Student: Which surface of the target does this antibody Fv cover? The target is a DUF2285 domain-containing protein from an unclassified Mesorhizobium.

Target sequence: MEEEAWIDNETPELAEVTPYDVAHFQTYAVLLMSEAMGLDWRKVARAILNIDAERQPERARRAWTSHLARARWLATSGCGQLQSDRLQ

Starting design: VH: QVQLVQSGAEVKKPGASVKVSCKASGYTFKYNLYHWVRQAPGQGLEWMGYIFTVGGLTNYHQNFKDRVTMTRDTSISTAYMELSRLRSDDTAVYYCAYMPLNLLVLAKFDPWGQGTTVTVSS VL: DIVMSQSPSSLSASVGDRVTITCKSSQSLLLGGLGANLLAWYQQKPGKSPKLLIYWASRRASGVPDRFSGSGSGTDFTLTISSLQPEDFATYYCQQDFNPTTFGQGTKLEIK

Predicted structure:
């Protein structure tokens, strides 16, 4: 059974994995890989964030930027490990 | 575990088109790519393009951009690659390969289909 | 396109030998946001589809024997088979996963 996943305009900025994060692990993977795969971020925002970047450019940019930042943290555990090795 | 089964071998004449299918079974991820890779006899692997199943977004290698169309039918978990205006040097085995998009499983082609031999001869 | 240069093109070896195959990319394969090199190694036997051995330069795929290992970073990568077995004679390909994806030309590993 598939449920419709919600998309916030901005991700939570917490140092721990949240229920929102778990529901969006595949969304985060697409964001991290989209540039490497040659996908246009506006098309990706429409397909997986359900935001029309032509009609709501600032909303699309904010959602994209915040989710990508969160994805990078999750992939590296960087935020959870900032107190040790990653402070530069 | 995902498995990919491709359509059977094809023999075509120059100028014709071929459409190869790739059916996925087993558990699949929500977001994923189907890549298409071909291999001419005695040659290496040549990437042709991919289709991202959500939204049907495609990227084609420049060498095939004018002749290839990649589509999918999500209702039957099947990806398609159609190559038009065939030439004798299009004779090859055509593979589909699955790439899931999940933070835990990224950036690898696994599994591959069994391959579809396409022979183009006059 | 990122060019993938594999070396050697072919190699003869005996069961029990240690073999190294190298792969050099024309650009760095490090994806900074992921902290991983988008480099994979595949084994292909005649008449069969490629089989994934190594991904992210050094991670062994499920079911792949310990004698296979990958190393390297940036532009220089190595596949090592620590002690060849009869079933390891095959062709090996490296592959980078940026767009457009490219493969090395292959290394044919033959019995001596």
């Amino acid at each position: 059974m598939e449920e419709e996943a919600w998309i916030d305009n901005e991700t939570p900025e917490l140092a721990e994995v949240t229920p929102y994060d778990v529901a969006h692990f595949q969304t985060y993977a697409v964001l991290l890989m989209s540039e490497a795969m040659g996908l246009d971020w506006r098309k990706v925002a429409r397909a997986i964030l359900n935001i029309d970047a032509e009609r709501q450019p600032e909303r699309a940019r904010r959602a994209w930027t915040s989710h990508l930042a969160r994805a990078r943290w999750l992939a590296t555990s960087g935020c959870g490990q900032l107190q040790s090795d990653r402070l530069q | 575990q995902v498995q990919l089964v491709q359509s059977g071998a094809e023999v075509k004449k120059p100028g014709a088109s071929v459409k190869v299918s790739c059916k996925a079974s087993g558990y699949t991820f929500k977001y994923n790519l189907y890549h298409w890779v071909r291999q001419a006899p005695g040659q290496g692997l040549e990437w042709m393009g991919y289709i991202f199943t959500v939204g049907g977004l495609t990227n084609y290698h420049q060498n095939f951009k004018d002749r290839v169309t990649m589509t999918r039918d999500t209702s039957i978990s099947t990806a398609y690659m159609e190559l038009s205006r065939l030439r004798s040097d299009d004779t090859a085995v055509y593979y589909c390969a699955y790439m899931p998009l999940n933070l835990l499983v990224l950036a690898k082609f696994d599994p591959w289909g069994q391959g579809t031999t396409v022979t183009v001869s006059s | 396109d990122i060019v993938m240069s594999q070396s050697p093109s072919s190699l003869s070896a005996s069961v029990g030998d240690r073999v190294t195959i190298t792969c050099k990319s024309s650009q760095s394969l490090l994806l900074g946001g992921l902290g991983a090199n988008l480099l994979a190694w595949y084994q292909q036997k005649p008449g069969k589809s490629p089989k994934l051995l190594i991904y992210w330069a050094s991670r062994r795929a499920s079911g792949v024997p310990d004698r296979f290992s990958g190393s390297g970073s940036g532009t220089d990568f190595t596949l090592t088979i620590s002690s060849l077995q009869p079933e390891d004679f095959a062709t090996y390909y490296c592959q980078q996963d940026f767009n457009p994806t490219t493969f090395g030309q292959g290394t044919k590993l033959e019995i001596k």

Tutor: It covers a mostly helical, largely hydrophobic patch running from target F25 through M33, A36 and M37, around a short loop, and on to A47 and I48. Numbering is sequential along each chain, not by an antibody scheme. All structures and binding outcomes here are computed predictions, and none comes from an assay.

Student: What happens with heavy-chain Y50I + light-chain N99L?

Tutor: This candidate is computed to be strongly unfavorable against the start. Originally, heavy-chain Y50 in CDR-H2 hydrogen-bonds to the backbone of target M37, and light-chain N99 in CDR-L3 makes a backbone hydrogen bond with target A36. Isoleucine lacks tyrosine's hydroxyl, which may matter, but no reliable pose emerges and neither swap can be singled out.

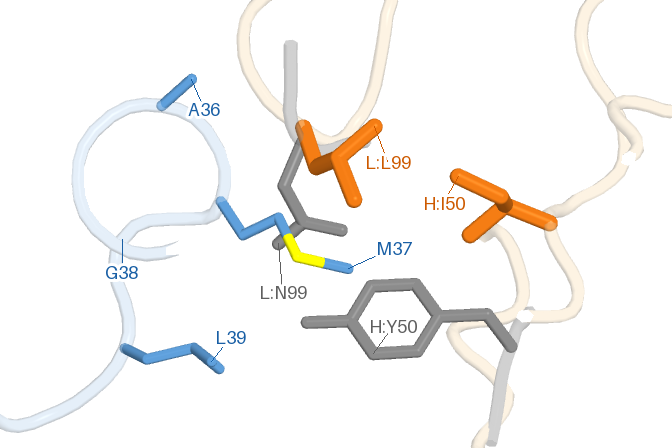
Heavy-chain Y50I + light-chain N99L near target A36 to L39, with old side chains gray, new ones orange and target residues blue. In every panel, a dashed line is a polar contact in that particular model; only those that persist from model to model count as bonds in the text.

Student: And heavy-chain V54F + heavy-chain L103M + light-chain G33I?

Tutor: The computed effect is very unfavorable. In the start, heavy-chain V54 rests on target A47, heavy-chain L103 in CDR-H3 nestles among target F25, Y28, A29 and L74, and light-chain G33 in CDR-L1 grazes the target. Crowding is plausible, but the new complex is too uncertain to show it.

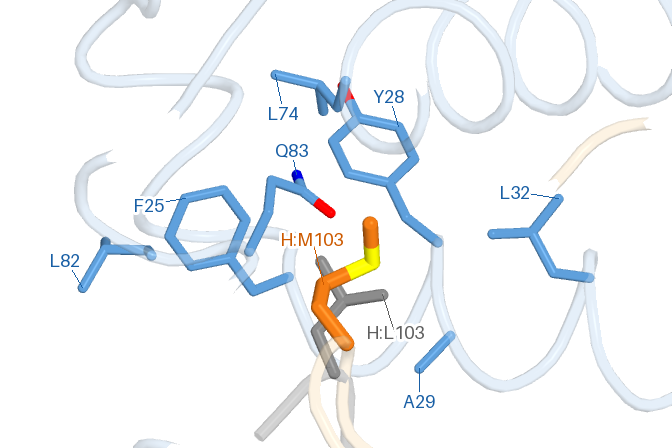
Heavy-chain L103M among target F25, Y28, A29 and L74.

Student: What about heavy-chain Y31I + light-chain F98A?

Tutor: That pair is also computed to be strongly unfavorable. Heavy-chain Y31 in CDR-H1 lies against target Q26, T27, V30 and I48, while light-chain F98 covers target A36. Removing both rings probably sacrifices packing, though there is no dependable structure to check.

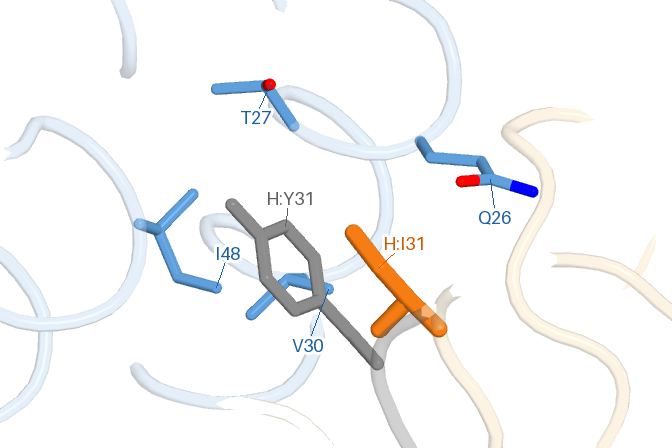
Heavy-chain Y31I beside target Q26, T27, V30 and I48.

Student: How does heavy-chain L33W + heavy-chain L103Q fare?

Tutor: It is computed to be unfavorable, and its placement is unclear. Tryptophan may be too large where heavy-chain L33 meets target M37, or polar glutamine may suit the hydrophobic site around target F25 and Y28 poorly.

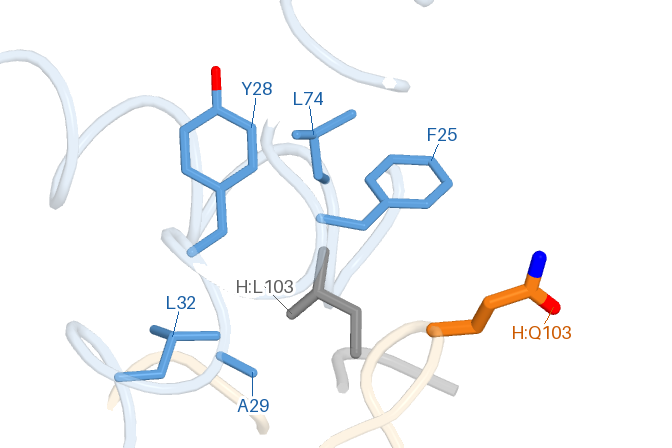
Heavy-chain L103Q laid onto the earlier design's pose, near target F25, Y28, A29 and L74.

Student: And light-chain G33P + light-chain F98L?

Tutor: The prediction is heavily unfavorable, so the start remains the running best. Proline restricts a loop that skims target L32, R72, A75 and T76, and leucine replaces the ring over target A36. Either could be responsible, and the new contacts cannot be trusted.

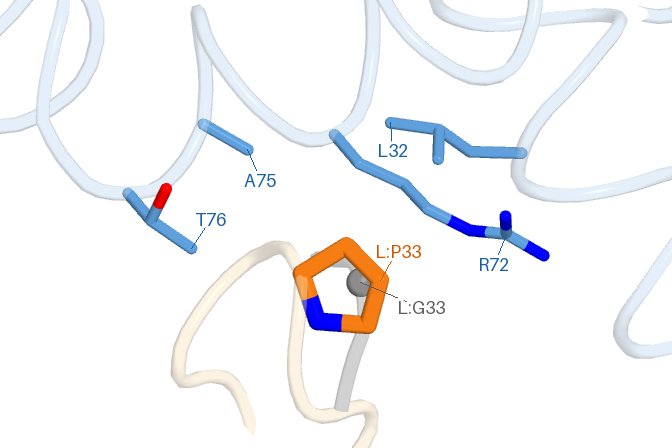
Light-chain G33P near target L32, R72, A75 and T76.

Student: What does heavy-chain A107F + light-chain G32S do?

Tutor: It is computed to be favorable and becomes the running best. Heavy-chain A107 in CDR-H3 reaches only target M33, whereas phenylalanine spans M33, A36 and M37. Nearby, heavy-chain L101 gains a backbone hydrogen bond to target Q26 but loses its packing against V30 and M37. Light-chain position 32 has no steady contact before or after, so the ring is the likelier contributor, although it is not tested alone.

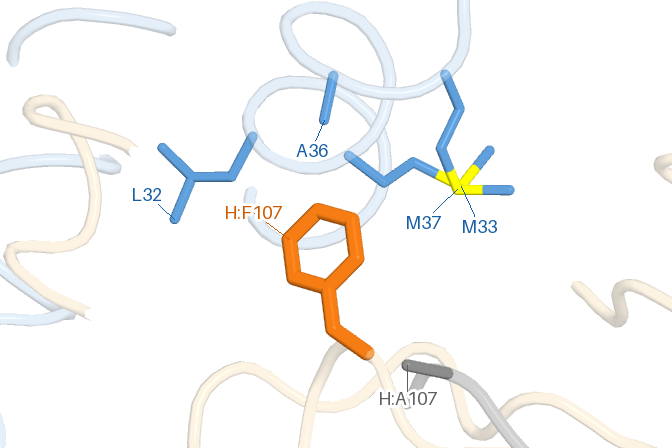
Heavy-chain A107F beside target L32, M33, A36 and M37.

Student: On that background, what about light-chain L31Y?

Tutor: This swap is computed to be strongly favorable and is carried forward. The CDR-L1 leucine touches target E35 and A36. Tyrosine keeps those contacts, adds target L32, and hydrogen-bonds to both E35 and the L32 backbone. A ring tipped with a hydroxyl seems well matched to this partly greasy, partly polar edge.

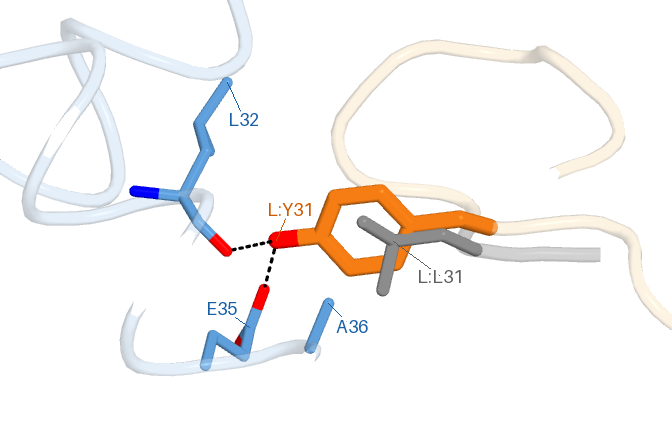
Light-chain L31Y beside target L32, E35 and A36.

Student: And heavy-chain Y31N + heavy-chain F107I + light-chain L34P?

Tutor: Against the new running best, the computed result is very unfavorable. The swaps remove the heavy-chain rings at target Q26, V30 and I48 and at target M33, A36 and M37, along with the light-chain leucine against target L32. Lost hydrophobic coverage is a reasonable guess, but no credible pose supports it.

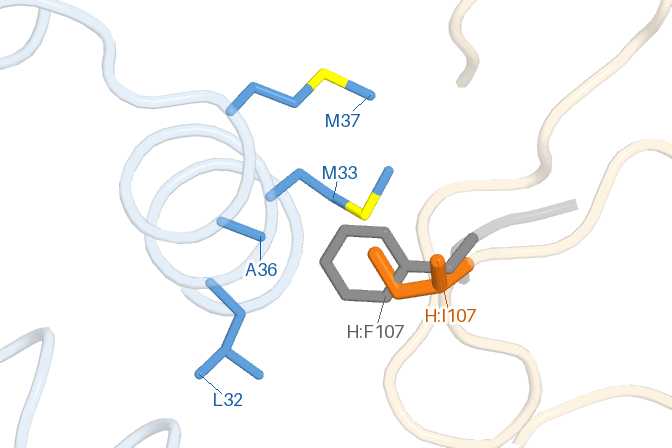
Heavy-chain F107I near target L32, M33, A36 and M37.

Student: What comes of heavy-chain F29S + heavy-chain N102E?

Tutor: It is computed to be neutral and is not kept. Serine trades phenylalanine's packing against target Q26 for a hydrogen bond. Heavy-chain N102 leans on target F25, while glutamate only brushes target A29. Neither original side chain appears essential, unless the effects cancel.

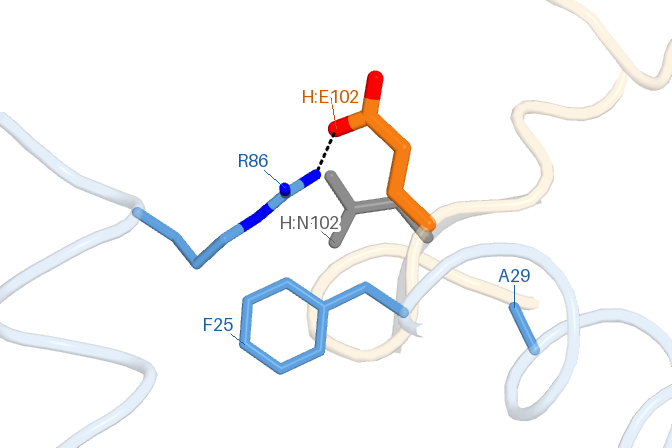
Heavy-chain N102E near target F25, A29 and R86.

Student: How about heavy-chain L101G?

Tutor: That is computed to be unfavorable. Leucine presses against target M33 while its backbone hydrogen-bonds to target Q26. Glycine hardly reaches either. Other binder residues pick up contacts, but these apparently do not offset the missing side chain and a possibly looser CDR-H3.

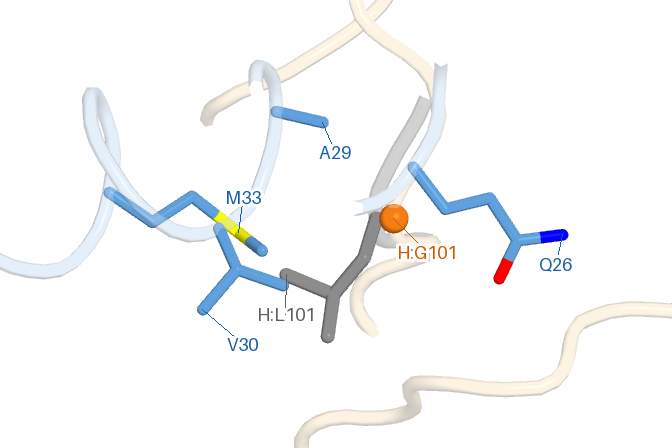
Heavy-chain L101G near target Q26, A29, V30 and M33.

Student: And heavy-chain F29L?

Tutor: Essentially no change is computed, so the running best stands. Leucine sits against target Q26 as phenylalanine does, suggesting that a ring is unnecessary here. Heavy-chain N59 loses its hydrogen bond to the target G38 backbone without evident cost.

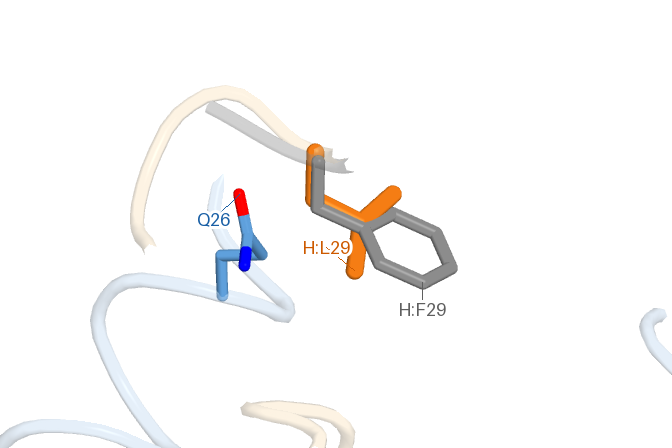
Heavy-chain F29L beside target Q26.

Student: What about heavy-chain Y31L + heavy-chain L57R + light-chain L38I?

Tutor: Together they are computed to be strongly unfavorable. Leucine at heavy-chain 31 holds target Q26 but lets go of V30 and I48. Arginine at heavy-chain 57 meets target A47 instead of L39, K43 and V44, and light-chain 38 loses a faint contact with target A36. Heavy-chain Y50 also loses its hydrogen bond to target M37. The heavy chain seems to loosen its hold, though no single swap can be blamed.

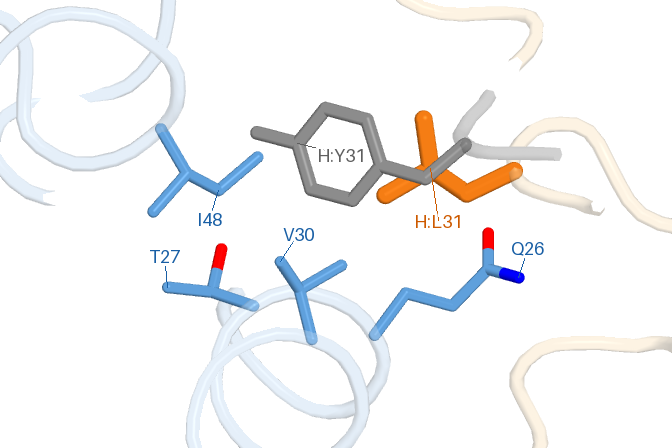
Heavy-chain Y31L near target Q26, T27, V30 and I48.

Student: How does light-chain N99I do?

Tutor: It is computed to be very unfavorable. Both side chains touch target M37, but heavy-chain N59 loses its hydrogen bond to that residue's backbone, and heavy-chain V54 and L57 lose target I48 and V44, respectively. Isoleucine branches close to the backbone, which might disturb the fit of neighboring CDR-H2.

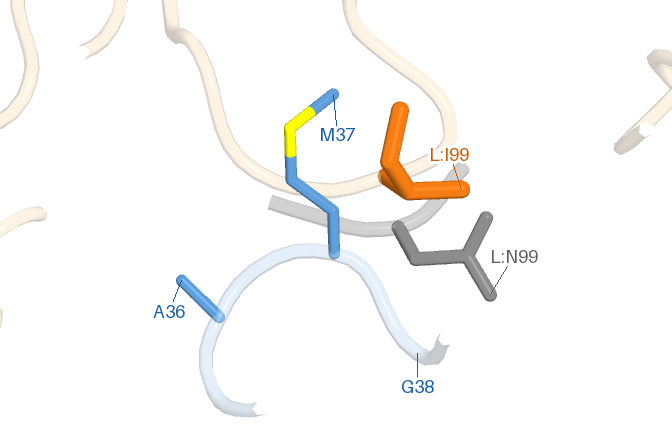
Light-chain N99I beside target A36, M37 and G38.

Student: And heavy-chain F29N + light-chain S32T?

Tutor: The computed effect is neutral, and neither swap is retained. Asparagine still contacts target Q26, and threonine, like serine, makes no lasting contact. Both positions appear tolerant.

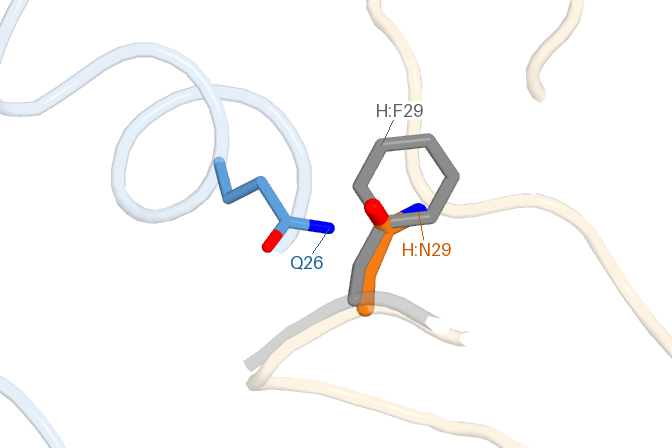
Heavy-chain F29N beside target Q26.

Student: What happens with light-chain G33W?

Tutor: This candidate is computed to be unfavorable. Glycine only skims the surface, whereas tryptophan lies against target E35, L68 and R72, so the contacts do not explain the outcome. Perhaps the loop needs glycine's small size or flexibility, which would also fit the earlier isoleucine and proline candidates.

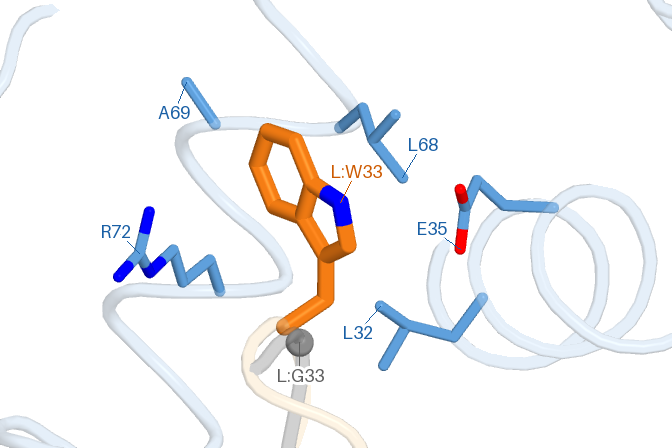
Light-chain G33W near target E35, L68 and R72.

Student: And heavy-chain L106F + light-chain L34M + light-chain T101M?

Tutor: An unfavorable change is computed. Heavy-chain 106 keeps target A29 but exchanges M33 for L32, light-chain 34 moves from target L32 to A75, and light-chain 101 closes in on target M37. Elsewhere, a hydrogen bond to target R72 appears, while those from heavy-chain N59 to target G38 and heavy-chain L101 to target Q26 vanish. The rearrangement may cost more than it adds.

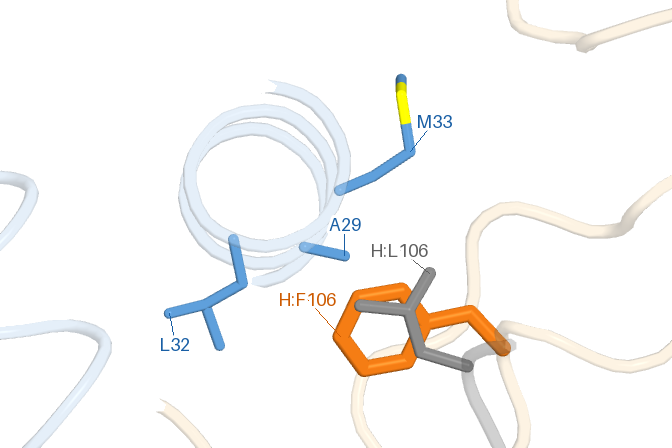
Heavy-chain L106F beside target A29, L32 and M33.

Student: What about heavy-chain F52L + heavy-chain V54K + light-chain N99F?

Tutor: This set is computed to be favorable and becomes the running best. Leucine at heavy-chain 52 keeps target V30 but gives up L39 and I48. Lysine preserves valine's contacts with target A47 and I48 and adds a salt bridge to target E4. Light-chain F99 still touches target M37 and restores the backbone hydrogen bond with A36. The charge pair may help, and phenylalanine lacks isoleucine's early branch, but the credit cannot be divided.

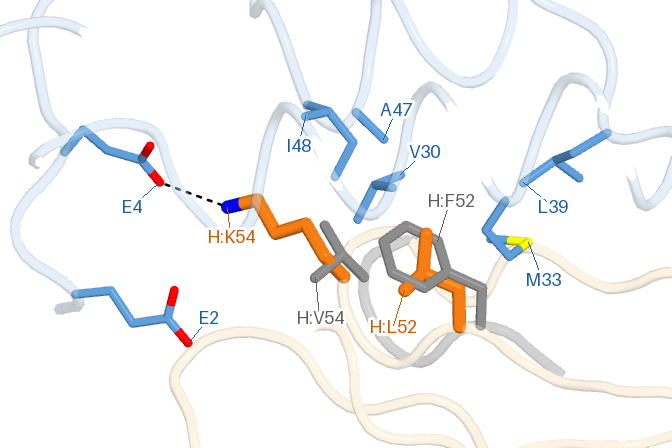
Heavy-chain F52L + heavy-chain V54K near target E4, V30, L39, A47 and I48.

Student: Which design is best overall?

Tutor: That one, computed to be far more favorable than the start. It carries heavy-chain F52L + V54K + A107F and light-chain L31Y + G32S + N99F.

Final design: VH: QVQLVQSGAEVKKPGASVKVSCKASGYTFKYNLYHWVRQAPGQGLEWMGYILTKGGLTNYHQNFKDRVTMTRDTSISTAYMELSRLRSDDTAVYYCAYMPLNLLVLFKFDPWGQGTTVTVSS VL: DIVMSQSPSSLSASVGDRVTITCKSSQSLLYSGLGANLLAWYQQKPGKSPKLLIYWASRRASGVPDRFSGSGSGTDFTLTISSLQPEDFATYYCQQDFFPTTFGQGTKLEIK

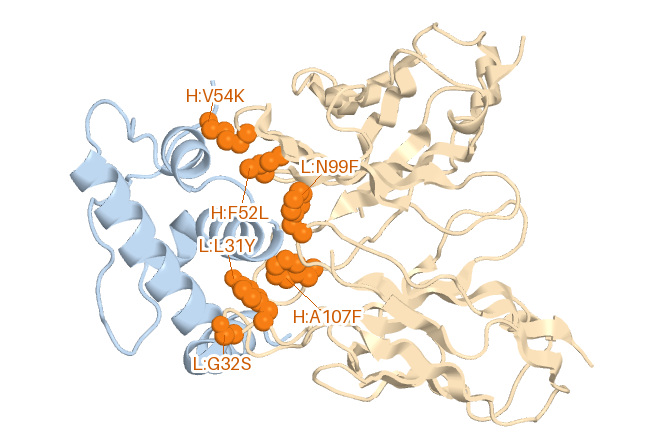
The whole final complex, with the target pale blue, the binder pale orange and side chains that differ from the start as orange spheres.

Student: So what does this target want from a binder?

Tutor: The predictions favor hydrophobic coverage of the target helix from F25 to M37, with polar partners at its edges. Single swaps give the clearest evidence, supporting tyrosine at light-chain 31 against target L32 and E35, leucine at heavy-chain 101, and glycine at light-chain 33.

Combined swaps suggest keeping aromatic rings at heavy-chain 31, 50 and 107 and light-chain 98, and leucines at heavy-chain 57 and 103. Lysine at heavy-chain 54, facing target E4, is favored in company with heavy-chain L52 and light-chain F99. Heavy-chain 29 and light-chain 32 appear to allow some variety.

The predictions disfavor isoleucine at light-chain 99, bulk at light-chain 33, removing the side chain at heavy-chain 101, and combinations that strip the rings from heavy-chain 31, 50 or 107 or light-chain 98.